Acidic side chains and greasy ones ask different things of a binder, and this site has both. The target is the addiction module toxin RelE from Bacillales, and its largely helical site sets aromatic rings among aspartates and glutamates. A binder has to cover the rings without stranding the nearby charges away from water. Ours is a nanobody.

Target sequence: MSKQKYESEFHPKFFDTLDDATDHMTEEEFSMFYELFEHERKILEKNPYNNSRECKYGILREKGFRTMTFHSKLPKNGTGDMRIIFEVNEETKIVFYFAVGKRINERPRPADDIYSKAENMLKESQWNNN

Starting nanobody: QVQLVESGGGSVQAGGSLRLSCAASGQTSSIKTVGWFRQAPGKEREGVAALLINYNFTYYADSVKGRFTVSLDNAKNTVYLQMNSLKPEDTALYYCAAADILAGKRLDPDKYKYWGQGTQVTVSA

Predicted complex (target, then binder):
């Protein structure tokens, strides 16, 4: 029996978030990041549930977003520093990539943390829905 | 180690169409972004469109949205810029460019490593 692969769609600002997270990198650093990032995306598109979890809090939870953790570089140490925030449409078999970026575990949560950025992207969309 | 060659430029009346081609050769497997840029006399070079090759995701300058379309023919290592509803303001030397990275502004020429020599597009009223 063949397994159906999920298709990908990207929020209009998704690659802007990737730029923000990678703009400091040299070509060599980005090449390593790109391989790790693409590896995780391919895993997501085969099974978006296995290596991801539901977002825990706030508007991201309320809207049903998922998050996947990965490492931006080798060697891998501890918990991965990066997150892909996405949602899944099971009717269409689409993984919708919303944002990607670095997790900054500080209190209060800084504006540059990926969850802060993703929440702001959602708030902007709700405002424009008038 | 990437060579880019533009073609397809020419003269056309306003309202007409042209398709530009950007043929890539050399070590093209490292390329992640292809951009189209233009420079009119007396103006700075500006970004027109960009394609993120592995994501089939495109960016367009506001001035060309809905009129220009970027596409890729992977078998020929060629990126196209289809230009419809051309205006005299689109008159410029058009350049193809490529980058090994996704980072930064995609319509920012400073992010691109490889450049073609350009092809002229002239749109008469």
């Amino acid at each position: 029996m063949s397994k159906q692969k999920y298709e990908s769609e990207f929020h209009p600002k998704f690659f802007d978030t990737l730029d923000d997270a990678t703009d400091h990198m040299t070509e060599e650093e980005f090449s390593m990041f790109y391989e790790l990032f693409e590896h995780e995306r391919k895993i997501l598109e085969k099974n978006p549930y296995n290596n991801s979890r539901e977002c825990k809090y706030g508007i991201l939870r309320e809207k049903g977003f998922r998050t996947m953790t990965f490492h931006s570089k080798l060697p891998k140490n501890g918990t991965g520093d990066m997150r892909i925030i996405f949602e899944v449409n099971e009717e269409t078999k689409i993984v919708f990539y919303f944002a990607v970026g670095k997790r900054i575990n500080e209190r209060p949560r800084p504006a540059d943390d990926i969850y802060s950025k993703a929440e702001n992207m959602l708030k902007e969309s709700q405002w424009n829905n008038n | 180690q990437v060579q880019l060659v533009e073609s397809g430029g020419g003269s056309v009346q306003a309202g007409g169409s042209l398709r530009l081609s950007c043929a890539a050769s050399g070590q093209t497997s490292s390329i992640k972004t292809v951009g189209w840029f233009r420079q009119a006399p007396g103006k700075e070079r500006e970004g027109v469109a960009a394609l993120l090759i592995n994501y089939n995701f495109t960016y367009y300058a506001d001035s060309v949205k809905g009129r220009f379309t970027v596409s890729l023919d992977n078998a020929k290592n060629t990126v196209y810029l289809q230009m419809n509803s051309l205006k005299p303001e689109d008159t410029a030397l058009y350049y193809c460019a490529a980058a090994d990275i996704l980072a930064g502004k995609r319509l920012d020429p400073d992010k691109y490593k490889y450049w073609g020599q350009g092809t002229q597009v002239t749109v008469s009223a």

All structures and binding effects here come from computation, and none is an experimental finding. Residues are numbered sequentially along each chain, without an antibody numbering scheme. Edits are always to the binder, and each candidate is built on and compared with the reference, the best design so far.

## Candidate 1: Y59V

Binder Y59, in CDR2, only grazes the target's P12, F15 and D16. Predicted binding strength for the Y59V variant is about level with the reference, which stays unchanged. The valine makes no lasting contact, and binder I101 loses its contact with target F30. The tyrosine probably contributes little from the rim of the interface.

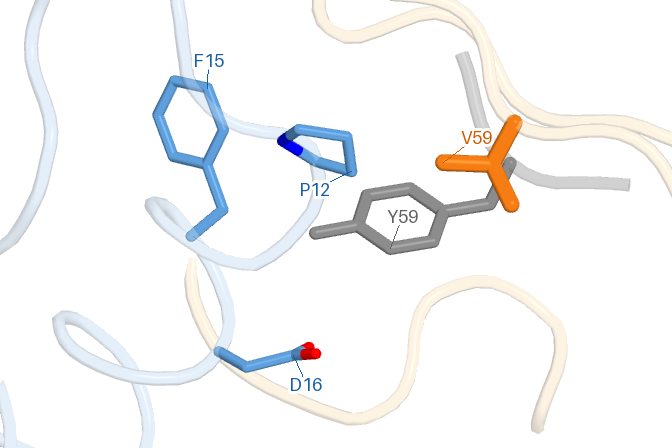
Y59V beside target P12, F15 and D16, with the old side chain gray, the new one orange and target residues blue. The close-ups each come from a single predicted structure, whose polar contacts are dashed; a bond that most other predictions lack is treated as absent in the text.

## Candidate 2: F57W

Binder F57, also in CDR2, rests against target F10, P12 and F15. With F57W, the binder is predicted to hold the target less firmly, and the edit is dropped. The variant cannot be placed reliably, so its contacts are unknown. Tryptophan's larger ring system may not fit where a phenyl ring does.

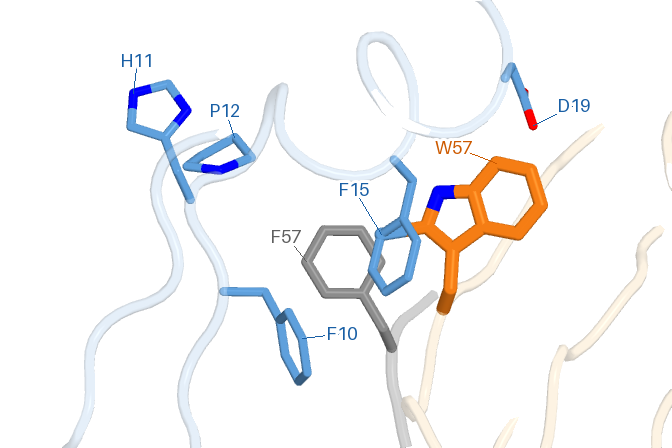
F57W with target F10, H11, P12, F15 and D19.

## Candidate 3: Y55K/D100Q/L102F

Binder Y55, in CDR2, touches target F10, F15, Y34, F37, E38 and R41, and hydrogen bonds to E38. In CDR3, D100 lies near the like-charged target E27, while L102 meets L18, F30 and Y34. With Y55K/D100Q/L102F, the modelled grip is worse, so the reference stands. No dependable binding geometry emerges. Lysine seems a poor substitute for a ring among so many aromatics, but any of the three edits could be responsible.

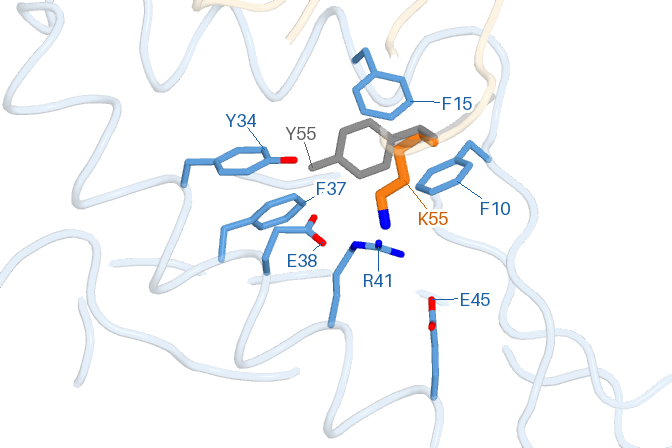
Y55K, laid onto the earlier design's pose, with target F10, F15, Y34, F37, E38, R41 and E45.

## Candidate 4: K32D/A99G/L102G

Binder K32, in CDR1, leans on target Y34. In CDR3, A99 has no persistent contact, and L102 covers target L18, F30 and Y34. The prediction is that K32D/A99G/L102G weakens binding, and it is set aside. The placement is again uncertain. Removing the leucine side chain, loosening the loop with two glycines and bringing a carboxylate to an acidic target are all plausible costs.

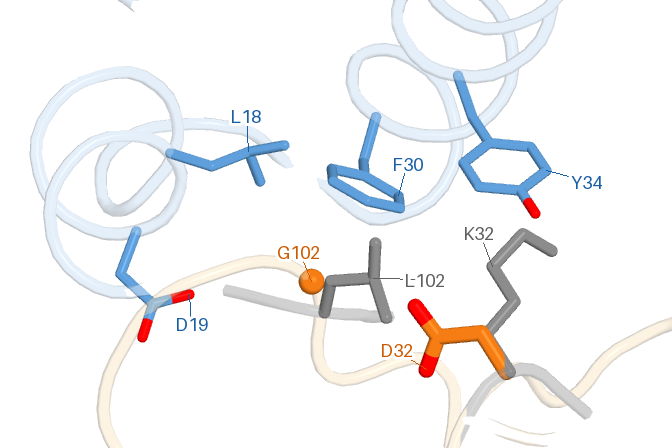
L102G and K32D, laid onto the earlier design's pose, with target L18, D19, F30 and Y34.

## Candidate 5: Y55T

This edit changes only binder Y55, which spans the target's aromatic cluster and hydrogen bonds to E38. Computed binding strength for Y55T falls below the reference, and tyrosine stays. There is no trustworthy structure to inspect. Threonine has a hydroxyl too, but probably lacks both the reach and the broad flat surface of tyrosine.

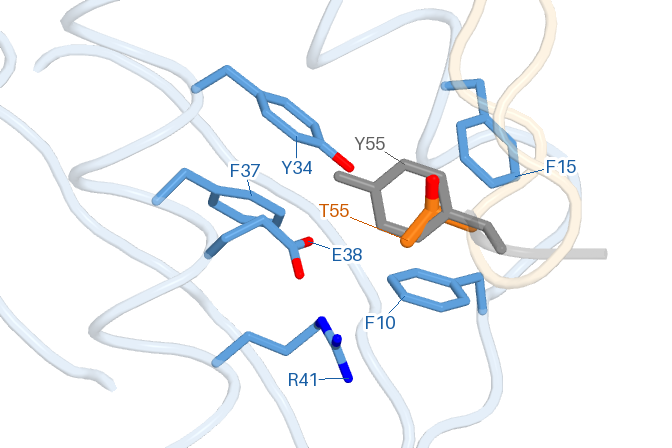
Y55T with target F10, F15, Y34, F37, E38 and R41.

## Candidate 6: N54D

Binder N54, in CDR2, hydrogen bonds to target Y34. With N54D, the binder is expected to hold the target more firmly, and this becomes the reference. D54 keeps the bond, and the neighbouring Y55 gains its own to Y34. A carboxylate is a strong acceptor for a phenolic hydroxyl, and aspartate may supply one without disturbing the shape that asparagine had.

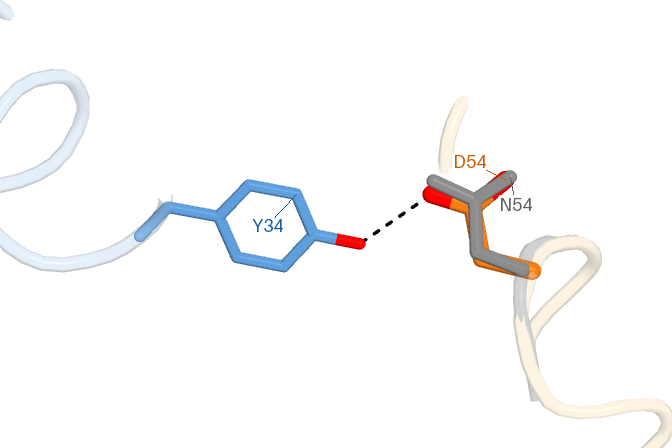
N54D with target Y34.

## Candidate 7: K32L

Binder K32 lies against target Y34. With K32L, the predicted grip is better, and the edit is carried forward. Leucine touches both F30 and Y34, suggesting that these rings prefer a branched hydrocarbon to a chain with a charged tip. Elsewhere, binder K105 gains a salt bridge to target D20 and binder R106 loses one to D16, so the effect may not be purely local.

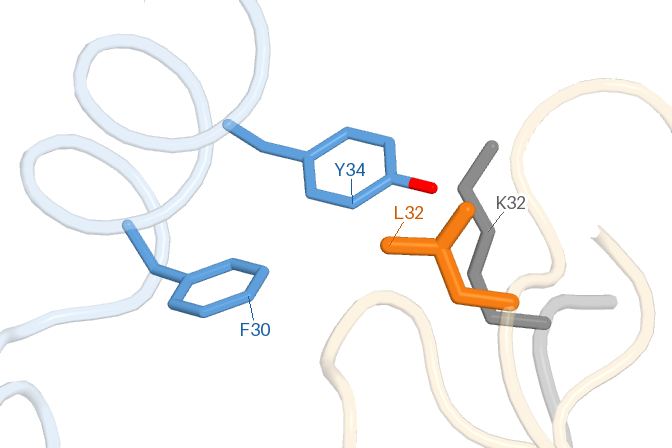
K32L with target F30 and Y34.

## Candidate 8: Y55F/F57L/D100W

Binder Y55 now hydrogen bonds to both Y34 and E38 of the target, F57 covers F10, P12 and F15, and D100 still faces E27. The models suggest that Y55F/F57L/D100W weakens binding, so it is not kept.

F55 retains F10, F15 and Y34 but loses both hydrogen bonds and its contacts with E38 and R41. L57 reaches only F15, W100 merely brushes E27 and F30, and the bridge from binder K105 to D20 disappears. The missing hydroxyl and the smaller side chain at 57 are likely costs, though we cannot separate them.

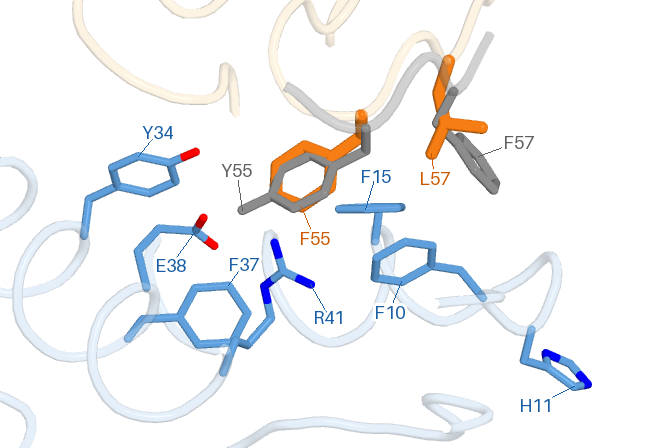
Y55F and F57L with target F10, H11, F15, Y34, F37, E38 and R41.

## Candidate 9: F57M/I101R/R106Y

Binder F57 sits on target F10, P12 and F15. In CDR3, I101 touches target F30 and R106 forms a salt bridge with D19. Predicted binding strength for F57M/I101R/R106Y is far below the reference, and the edits are discarded. The complex is too uncertain to read. Giving up a ring, putting a charge beside F30 and removing a salt bridge could each contribute.

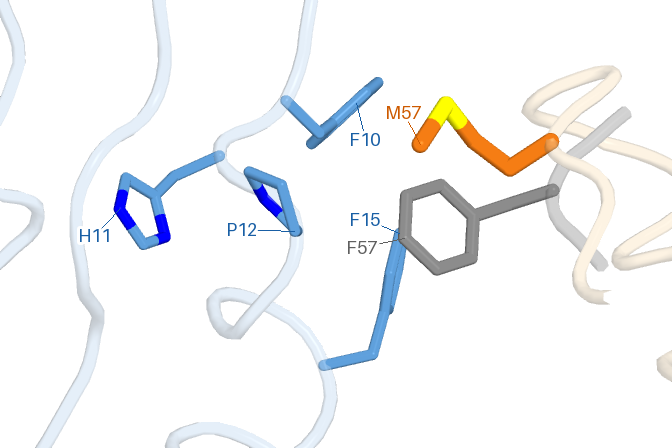
F57M with target F10, H11, P12 and F15.

## Candidate 10: D54Q/F57Y/L102I

Binder D54 hydrogen bonds to target Y34, F57 contacts F10, P12 and F15, and L102 lies among F15, L18, F30 and Y34. With D54Q/F57Y/L102I, the modelled hold is much less firm, and the reference remains.

Q54 hydrogen bonds to Y34 and E38. Y57 bonds to the P12 backbone and keeps F15 but leaves F10, while I102 keeps all its partners except F15. Binder K105 adds a backbone hydrogen bond to D19. The new bonds may fail to repay the lost aromatic contacts, but the contacts do not clearly explain so large a drop.

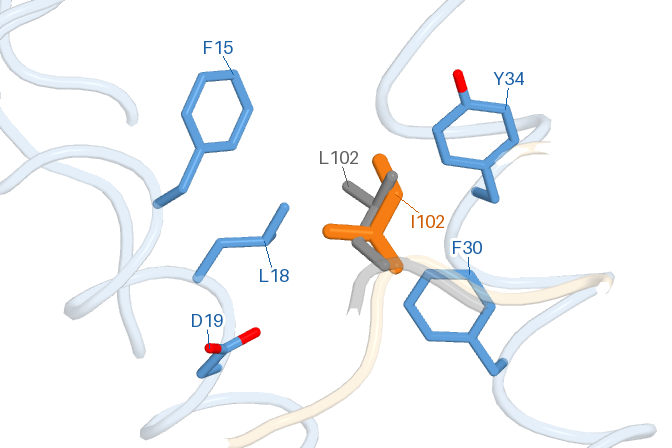
L102I with target F15, L18, D19, F30 and Y34.

## Candidate 11: R106F

Binder R106 pairs its positive charge with target D19. With R106F, the computed grip is far worse, so arginine stays. The phenylalanine settles against target F15, while binder L102 loses contact with that ring. The edit apparently gives up a salt bridge just to trade one F15 contact for another.

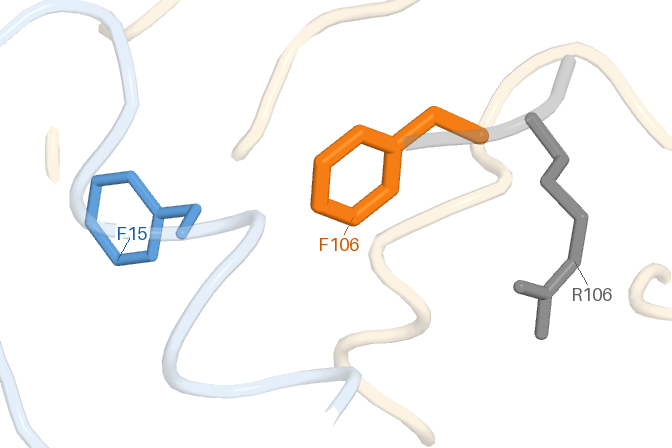
R106F with target F15, the old binder laid onto the new pose.

## Candidate 12: D100N/K105R/D110E

All three positions are in CDR3. Binder D100 sits near target E27, K105 touches D16 and D19 and forms a salt bridge with D20, and D110 makes no regular contact. We predict that D100N/K105R/D110E strengthens binding, and it becomes the reference.

N100 now rests against E27 and hydrogen bonds to it. R105 keeps the D20 bridge, and E110 stays clear of the target. Turning a repulsion into a hydrogen bond is the most natural explanation, although no candidate tests D100N alone.

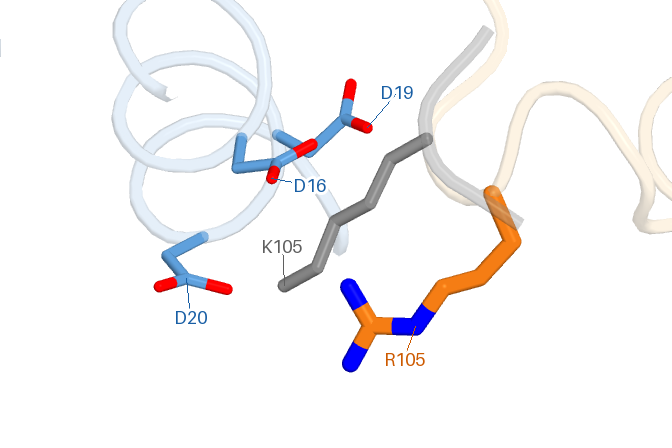
K105R with target D16, D19 and D20.

## Candidate 13: L102I/R105S/D108R

Binder L102 contacts target F15, L18, F30 and Y34, R105 bridges to D20, and D108, also in CDR3, has no steady partner. Expected binding strength for L102I/R105S/D108R exceeds that of the reference, and all three edits are kept.

I102 retains all four contacts, and S105 hydrogen bonds to D16 through both backbone and side chain. R108 forms salt bridges with D19 and D23, and binder K111 gains one with D19, while F57 loses P12. Better charge matching along the acidic helix probably helps. L102I also appeared in candidate 10, so isoleucine looks tolerable in some settings, with no evidence that it helps by itself.

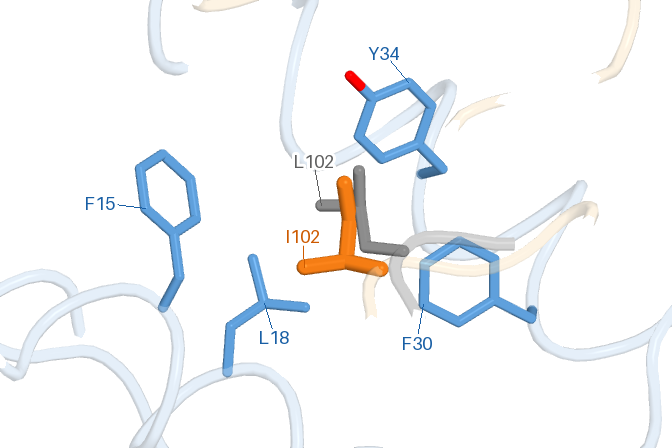
L102I with target F15, L18, F30 and Y34.

## Candidate 14: D54E/F57L/A103T

Binder D54 bonds to target Y34, F57 touches F10 and F15, and A103, in CDR3, lightly brushes D19. With D54E/F57L/A103T, the predicted hold is far weaker, and the reference is unchanged.

E54 loses the Y34 bond and gains a salt bridge to target K42, but comes close to the like-charged E38. L57 keeps both rings, T103 hydrogen bonds to D19, and binder Y55 picks up R41. Meanwhile binder L32 loses F30, and I102 loses L18 and F30. The longer acid may shift the binder off this hydrophobic patch, though the other edits could share the blame.

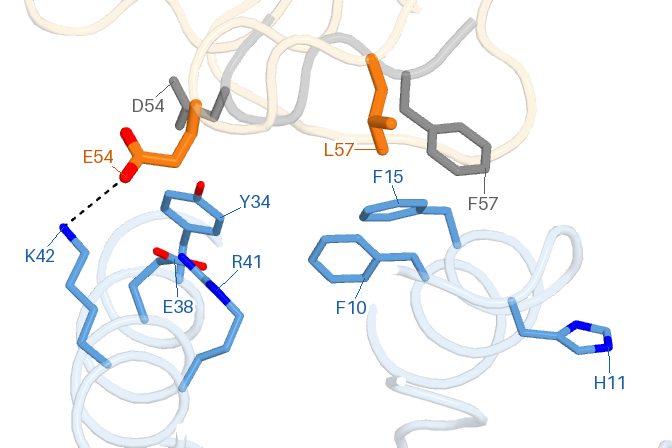
F57L and D54E with target F10, H11, F15, Y34, E38, R41 and K42.

## Candidate 15: G104K

Binder G104, in CDR3, hydrogen bonds through its backbone to target D19. With G104K, the modelled grip is much worse, so glycine stays. The lysine touches F15, D16 and D19 and forms a salt bridge with D16, and binder F57 regains P12. However, the backbone bonds from 104 to D19 and from S105 to D16 vanish, along with the K111 bridge to D19. Glycine probably permits a close approach that one new salt bridge cannot replace.

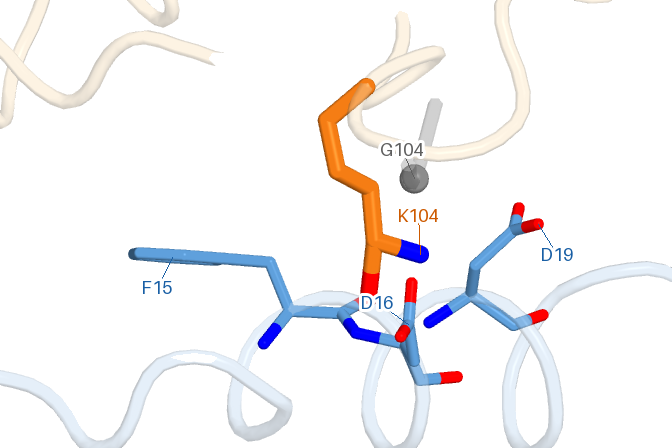
G104K with target F15, D16 and D19.

## Candidate 16: Y55S

Binder Y55 contacts target F10, F15, Y34 and E38, hydrogen bonding to the last two. The prediction is that Y55S greatly weakens binding, and it is dropped. Serine only skims F10 and F15 and makes neither bond. As with threonine, a hydroxyl seems of little use here without a ring to fill the space and position it.

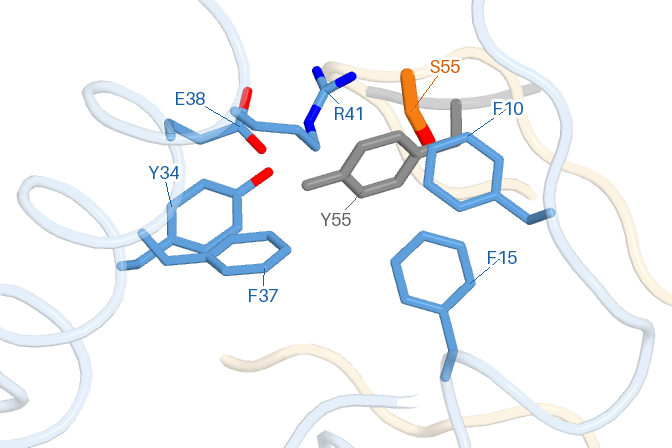
Y55S with target F10, F15, Y34, F37, E38 and R41.

## What the site asks of a binder

The best design is candidate 13, which carries K32L/N54D/D100N/L102I/K105S/D108R/D110E relative to the start. It is predicted to bind far better than the starting nanobody, and its interface is modelled with confidence.

Final nanobody: QVQLVESGGGSVQAGGSLRLSCAASGQTSSILTVGWFRQAPGKEREGVAALLIDYNFTYYADSVKGRFTVSLDNAKNTVYLQMNSLKPEDTALYYCAAANIIAGSRLRPEKYKYWGQGTQVTVSA

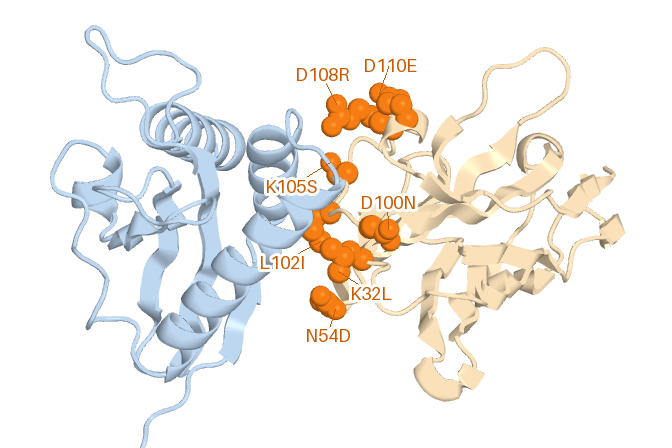
The whole final complex, with the target pale blue, the binder pale orange and the side chains that differ from the start as orange spheres.

The predictions favor a hydrophobic centre over target F10, F15, L18, F30 and Y34. Binder Y55 anchors it with a ring for the aromatics and a hydroxyl for hydrogen bonding. Around it, they favor phenylalanine at 57, aliphatic side chains at 32, 52, 101 and 102, and a short aspartate at 54 to bond with Y34.

Along the target's acidic edge, they favor positive charges and hydrogen bond donors. In the final model, binder R106 pairs with D20, R108 and K111 with D19 and D23, and K113 with E27. Neutral N100 bonds to E27, S105 to D16, and the backbone of G104 to D19. Several of these residues arrived together or were never varied, so their individual worth is uncertain.

The predictions argue against a small side chain at 55, tryptophan at 57, lysine in place of the glycine at 104, and a ring in place of the arginine at 106. More tentatively, they disfavor a longer side chain at 54 and an acid facing E27. Even on this acidic target, they favor a new salt bridge only where the existing close fit survives.